The target is a GH16 domain-containing protein.

Target sequence: MTADSSKSTPITYSPAATGATWSALGKSLVWAEEFDAPIEWGAKWVGDRTSAYRYANHNPDDNKLDWLDPGCVTVSGGVATFTATPAAHTLESGLQAWRTGLLTTEYTAEGFQVRTGDCAEIRLRLPSGNGAWPALWTWKDGGNEVDTFEYHPDNPHLLELSNHVNDACTYYTDAHAVVPGRWVTIASHYGEHCVDWYVDGRRVFRDGTGVGGDWSAYLILNLSLCAGAYHPAPSAPGPVTFAVGHLRVYR

Starting minibinder sequence: KRITIEVDPEKNIMTIRVSPSPDDEDDENAVDLEYKVGPSDDPNTPKKVVIPGDIKDRNVVRYILRKRFGKHLNEELVEKIVDAIFATMELLNQ

Here is the predicted structure of the unmutated complex.
């Protein structure tokens, strides 16, 4: 044995870019999920429902195949893996559902919400499988949605960076930083007058609208599956996977 | 480069601004394109789409037009707009 096999390679993001940004803005860590321990179901995360889905645990809308199951999110070696496979359910659309993972702070004992001025930072590995649709986003009371990112591997170098508070949508393309199977750090600052998005510590977009002064929302981190409109559906019975190293909020 | 796409739902006009600056959509060398588009009652149509960065793949721009503005557009107009955007970006590279 020529290497220390008792250690996993840790999830690494570029600390010179992201850590310096938040400290320079006078922000401190106020909430984090490091995925170093089993998921605290009920206390910190709920994974069997979201108010964003028409039927709470599944959604036949929005080009999705999702049927939520907390067992689809597993933690090992400092990494959460979301694993989606075909489910034995038929959606209201007539399509076969896929069981998949979602983590929301809604319905939890902690009830954590991001609010105006917060920075959310995620370290993740972009999926490569057709049909994968990972996202980090916000939701409250039928709205307050900001997408820190959405990604579809069939557009391999493209992120969607949306502020739905004011019906804005941004696409960022970067063949260097945004690559299937590569780890990347993505962040958003929920400013009163501007939402800023960061990729590997560089601001890549600033909108001109922000979220307003009294905005708050629950976090959602999930792997959706595409139903086939605009993006291919999964082409094999699975699994489709997505990996996350951390999610941190600075205030 | 930066591409900014907006639809005025009262006038049914799509305005596309192609800026040579990734950080400034109002660069003095930015070029505006305008197209008359169809009406839409789709509440999910965004008011504004921004594409900052180095856009080389025509299929990505085509995909964005179809996904976000497809209710305003037919396929002939989509291809016309894609061609115009890339011709404009080529002109700005000179």
């Amino acid at each position: 044995m020529t290497a220390d096999s008792s250690k996993s390679t840790p999830i690494t993001y570029s600390p010179a870019a992201t850590g310096a940004t938040w400290s320079a803005l006078g922000k401190s860590l106020v909430w984090a999920e490091e995925f170093d321990a089993p998921i605290e179901w009920g206390a910190k995360w709920v994974g069997d429902r979201t108010s964003a889905y028409r039927y709470a645990n599944h959604n036949p809308d929005d080009n999705k195949l999702d049927w939520l199951d907390p067992g689809c999110v597993t933690v090992s070696g400092g990494v959460a893996t979301f694993t989606a496979t075909p489910a034995a359910h038929t959606l209201e659309s007539g399509l076969q559902a896929w069981r998949t993972g979602l983590l929301t702070t809604e319905y939890t004992a902690e009830g954590f919400q991001v609010r105006t001025g917060d920075c959310a930072e995620i370290r993740l590995r972009l999926p490569s499988g057709n049909g994968a649709w990972p996202a980090l986003w916000t939701w409250k009371d039928g709205g307050n949605e900001v997408d820190t990112f959405e990604y579809h591997p069939d557009n391999p170098h493209l992120l969607e960076l949306s502020n739905h508070v004011n019906d804005a949508c941004t696409y960022y393309t970067d063949a260097h930083a945004v690559v299937p199977g590569r780890w990347v750090t993505i962040a958003s600052h929920y400013g009163e007058h501007c939402v800023d998005w960061y990729v590997d510590g560089r601001r890549v977009f600033r909108d001109g609208t922000g979220v307003g002064g009294d905005w708050s929302a629950y976090l959602i981190l999930n792997l959706s599956l595409c139903a086939g409109a605009y993006h291919p559906a999964p082409s094999a019975p699975g699994p489709v996977t997505f990996a996350v190293g951390h999610l941190r909020v600075y205030r | 480069k930066r591409i900014t796409i907006e639809v005025d739902p009262e006038k049914n006009i799509m305005t596309i601004r192609v800026s040579p600056s990734p950080d400034d959509e109002d660069d003095e060398n930015a070029v505006d394109l305008e197209y008359k588009v169809g009406p839409s009652d789709d509440p999910n149509t965004p008011k504004k789409v921004v594409i900052p960065g180095d856009i080389k793949d025509r299929n990505v721009v085509r995909y964005i037009l179809r996904k976000r503005f497809g209710k305003h557009l037919n396929e002939e107009l989509v291809e016309k707009i894609v061609d115009a955007i890339f011709a404009t970006m080529e002109l700005l590279n000179q």

All structures and outcomes described here are computed predictions, and none has been tested by experiment.

What does R66F/R68M, in the binder's first helix, do to the starting design? The mutant is predicted to bind far worse, and cannot be placed on the target with confidence. Binder R66 only grazes target Y230, but R68 forms a salt bridge with target E160, lies against C169 and Y171, and hydrogen-bonds to Y171. Losing those polar links is a likely cause, though the two changes are not tested separately.

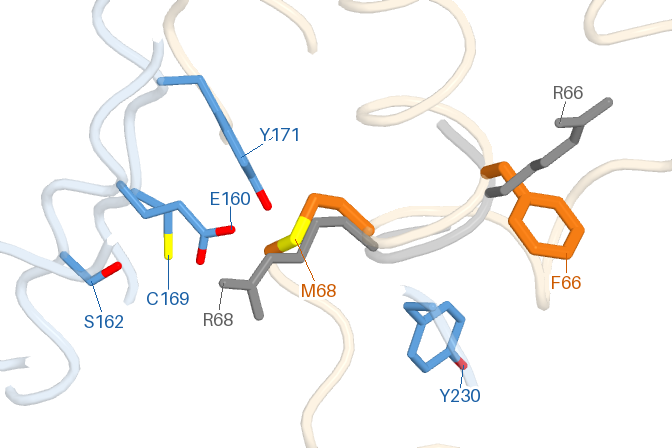
R68M and R66F with target E160, C169, Y171 and Y230, showing old side chains in gray, new ones in orange and target residues in blue. Each close-up shows one of several predicted models, with close polar atoms joined by dashes; the discussion ignores those that don't recur across predictions.

How does G38T/V60T compare with the start? The calculation disfavors it and finds no reliable binding position. Binder G38 lies in a loop with no lasting target contact, while V60, in the first helix, rests on target L158. Threonine may be too polar beside that leucine, or may strain a loop built around glycine.

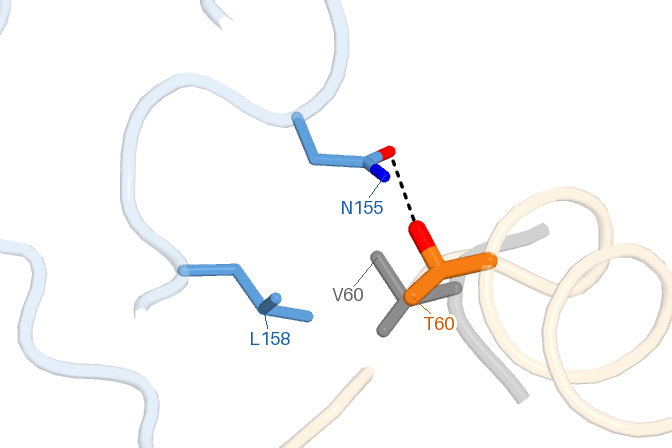
V60T with target N155 and L158.

What happens with I55V/I64W? The modelled interaction gets much weaker, and the binder's placement becomes uncertain. Binder loop residue I55 only brushes target T173, whereas I64, in the first helix, sits against target Y171. Tryptophan may be too bulky for that space.

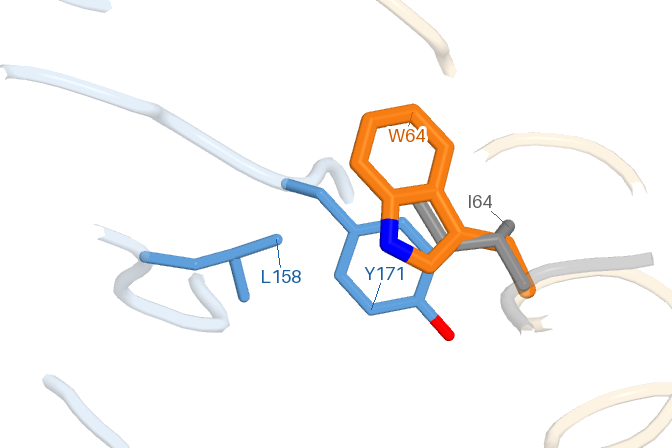
I64W beside target L158 and Y171.

Does R2F/K67E help or hurt? Predicted binding is far worse, with no dependable model of the complex. Binder R2, in the first strand, hardly reaches target F205, but K67, in the first helix, pairs with target E160 and leans on Y230. Glutamate at 67 probably turns a charge attraction into repulsion.

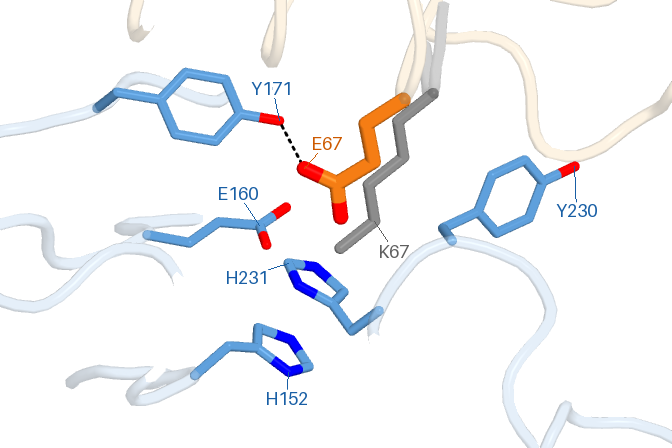
K67E among target H152, E160, Y171, Y230 and H231.

How does P46A/I64M fare? It is disfavored by the calculation, which cannot settle how it binds. In the starting design, binder loop residue P46 touches target C169, and I64 touches target Y171. Alanine may loosen the loop, and flexible methionine may fit the ring less well than branched isoleucine.

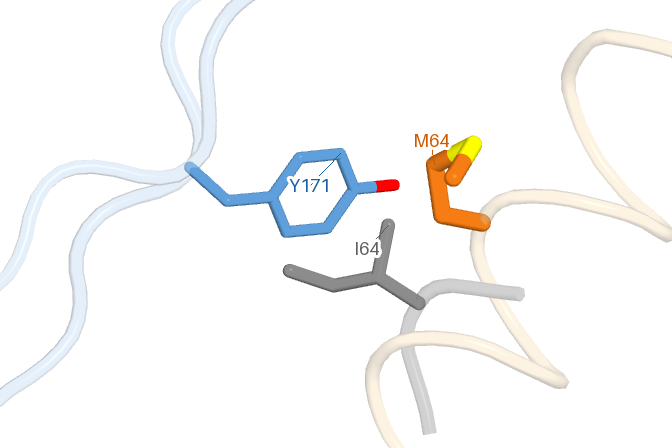
I64M next to target Y171.

What is the effect of Y63D/M89I? This mutant is predicted to bind better and becomes the running best. Binder Y63, in the first helix, lies against target N155, L158 and H231 and hydrogen-bonds to E160 and H231, yet D63 keeps no steady contact. Position 89, in the second helix, has none before or after. Binder V50 gains contact with target T170, but the contacts do not readily explain the improvement.

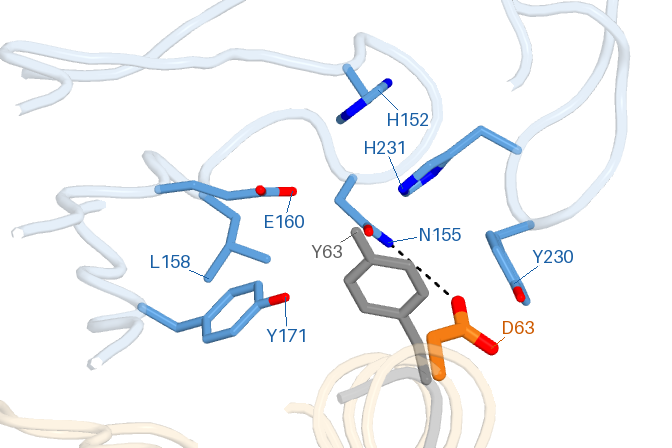
Y63D with target N155, L158, E160 and H231.

What does I55V/I64L do to this running best? The modelled interaction becomes far weaker, leaving no trustworthy placement. Binder I55 again only skims target T173, and I64 rests on target Y171. Leucine matches isoleucine in size, so shape may matter at 64, although I55V could also contribute.

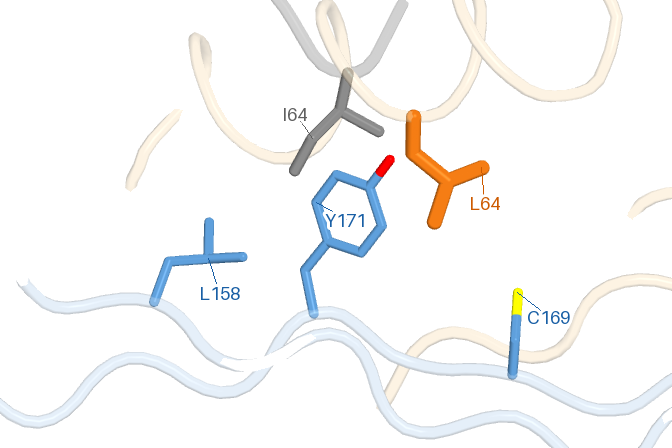
I64L with target L158, C169 and Y171.

How does the calculation treat I64R/R68E? It strongly disfavors the mutant and cannot position it reliably. The changes put a charge where binder I64 meets the ring of target Y171, and an acid where binder R68 bonds to target E160 and Y171. Both lost hydrophobic contact and repulsion from E160 are plausible.

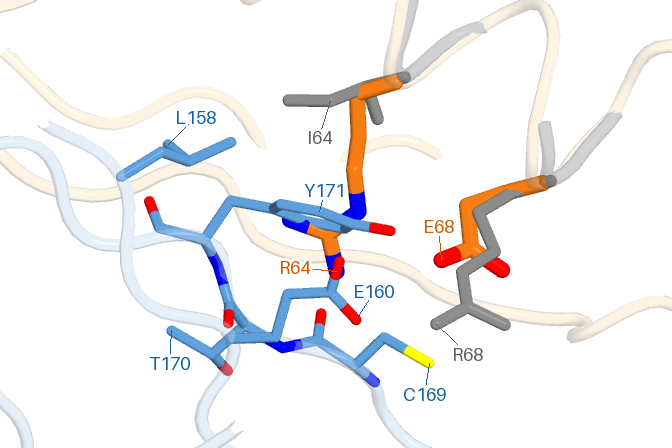
R68E and I64R, laid onto the earlier design's pose, with target L158, E160, C169 and Y171.

What comes of V50R/R68W? Binding is predicted to be much worse, and the arrangement of the complex is unclear. Binder V50, in the fourth strand, makes backbone hydrogen bonds with target C169 and Y171 while its side chain nestles against T170 and F205. Arginine may be too long there, and tryptophan at binder position 68 cannot keep the salt bridge to target E160.

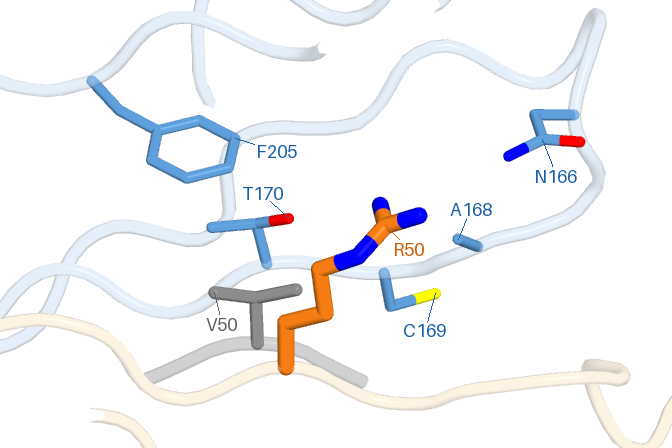
V50R with target A168, C169, T170 and F205.

Where does K36N/P52V lead? The modelled interaction gets much stronger, making this the running best. Binder position 36, in the third strand, has no stable target contact either way. In the fourth strand, P52 simply touches target Y171, whereas V52 forms backbone hydrogen bonds with Y171 and T173 and lies against Y172 and F205. Valine has the backbone NH that proline lacks, which probably lets the pairing of binder and target strands extend.

Binder D54 also gains a backbone bond to target T173, binder D23 a salt bridge to target R203, and binder K48 a contact with target A168. The backbone bond from binder K47 to target D167 is lost.

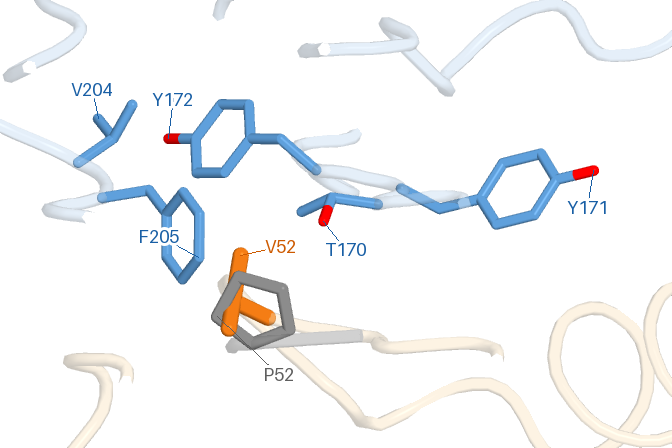
P52V with target T170, Y171, Y172, V204 and F205.

What about V52L/R68Y? The mutant is predicted to bind far worse. Binder L52 keeps the backbone bonds but trades target Y172 for T170, while Y68 still hydrogen-bonds to target Y171 and adds contact with its ring and C169. The binder loses its links from D23 to target R203, from D54 to target T173 and from K67 to target H231, suggesting that the new side chains shift the fit.

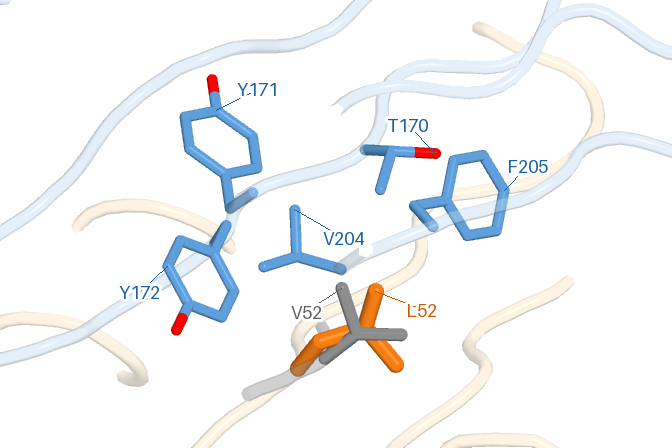
V52L near target T170, Y171, Y172 and F205.

Which way does K47E/V52Y move the prediction? The modelled interaction gets weaker. Binder E47, in a loop, regains the backbone bond to target D167 but brings two acids together, as does binder D63 approaching target D154. Binder Y52 keeps its backbone bonds but touches target V204 in place of F205, and the salt bridge to target R203 disappears. Repulsion, altered packing or both could be responsible.

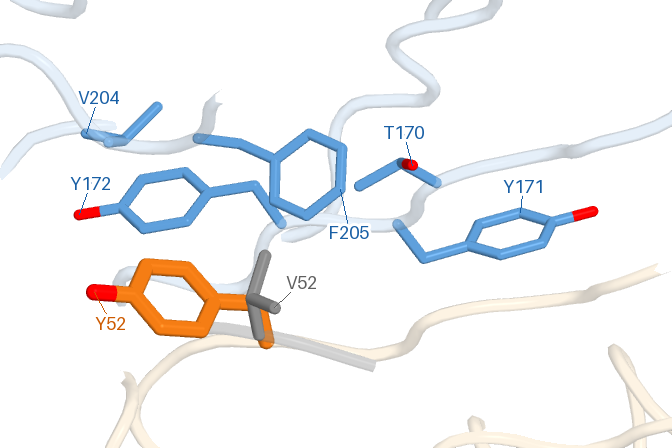
V52Y with target Y171, Y172, V204 and F205.

How does V50T/N93D perform? The calculation favors it, and it becomes the running best. Binder T50, shaped much like valine, keeps the backbone bonds and the contacts with target T170 and F205. Position 93, in the second helix, makes no lasting target contact in either form. Binder K47 recovers its backbone bond to target D167 and binder I51 meets target Y171, but contacts with target R203 and A168 go, and binder D63 nears the like-charged target D154. This mixed picture singles out neither change.

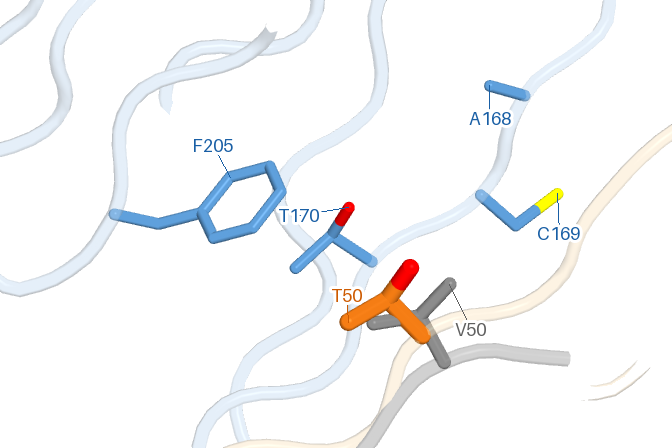
V50T beside target A168, C169, T170 and F205.

What follows from R2L/K48V? Predicted binding is worse. Binder position 2 grazes target F205 as before. In the fourth strand, V48 keeps the backbone bond of K48 to target C169 and adds contact with A168, while binder D63 no longer sits close to target D154. These contacts do not account for the decline.

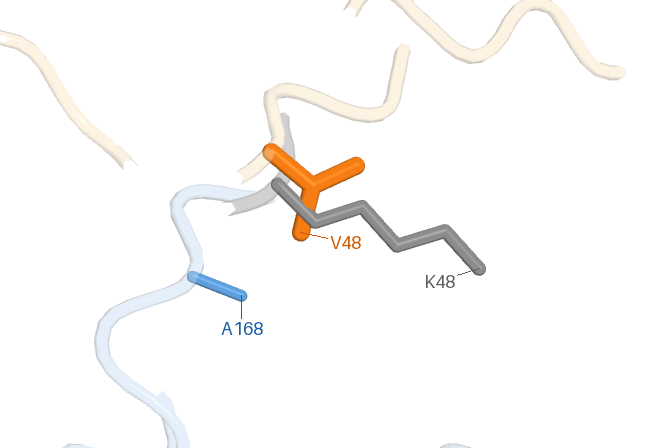
K48V with target A168.

And how does K48V/I51M compare with the running best? It is heavily disfavored by the calculation. Binder V48 again touches target A168, and M51, on the same strand, meets target Y171 as I51 does, but binder D63 loses a hydrogen bond to target N155. Both mutants carrying K48V fall behind, which casts suspicion on that change without isolating it.

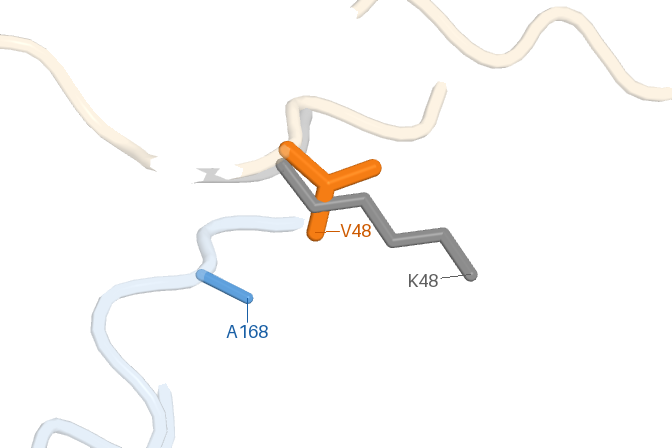
K48V next to target A168.

What does V52I/R68Y do? The modelled interaction weakens greatly. Binder I52 retains the contacts of valine, but Y68, while still bonded to target Y171, gives up the salt bridge with E160. The binder also loses K47's packing against target D167, T50's against target F205 and D63's bond to target N155. Both mutants with R68Y fare much worse, so tyrosine may be a poor substitute, though each also alters position 52.

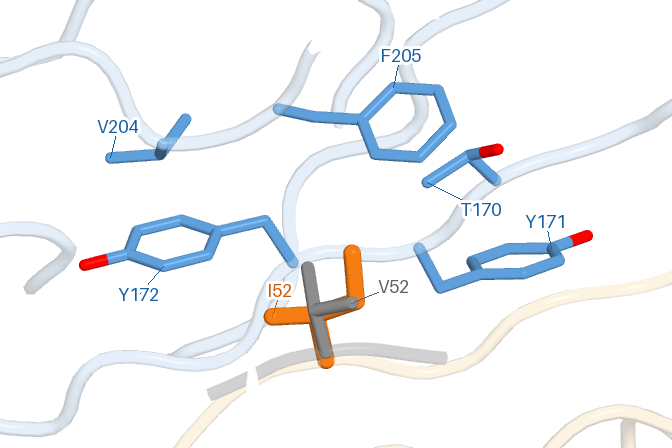
V52I with target T170, Y171, Y172 and F205.

The best design overall carries K36N/V50T/P52V/Y63D/M89I/N93D. It is predicted to bind far better than the start, and its interface is modelled with confidence.

Final sequence: KRITIEVDPEKNIMTIRVSPSPDDEDDENAVDLEYNVGPSDDPNTPKKVTIVGDIKDRNVVRDILRKRFGKHLNEELVEKIVDAIFATIELLDQ

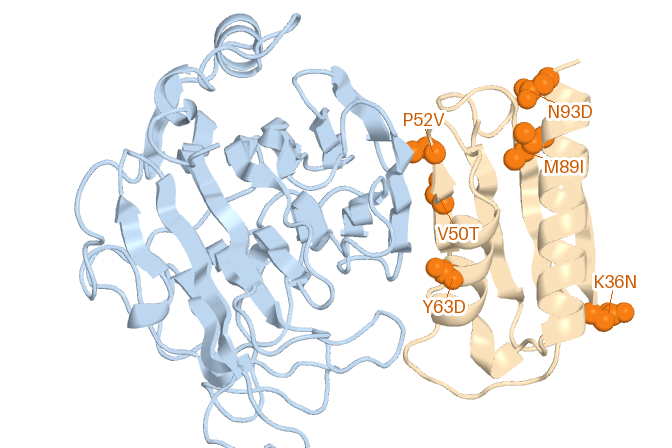
The whole final complex, with the target in pale blue, the binder in pale orange and side chains that differ from the start as orange spheres.

The predictions favor a binder whose residues 47 to 54 pair, backbone to backbone, with target D167 to T173. Compact, branched side chains suit this stretch: threonine or valine at 50, against target T170 and F205, and valine at 52, against target Y172 and F205. Binder K48 and I51 are best retained. On the binder's first helix, the favored designs keep hydrophobic V60 against target L158 and I64 against target Y171, with positive K67 and R68 facing target E160. Binder position 63 does not appear to need an aromatic ring.

The predictions argue against proline or larger side chains at binder position 52, arginine at 50, replacing I64, removing the positive charge at 67 or 68, and placing an acid at 47 beside target D167. Because every mutant carries two changes, each of these preferences is an inference.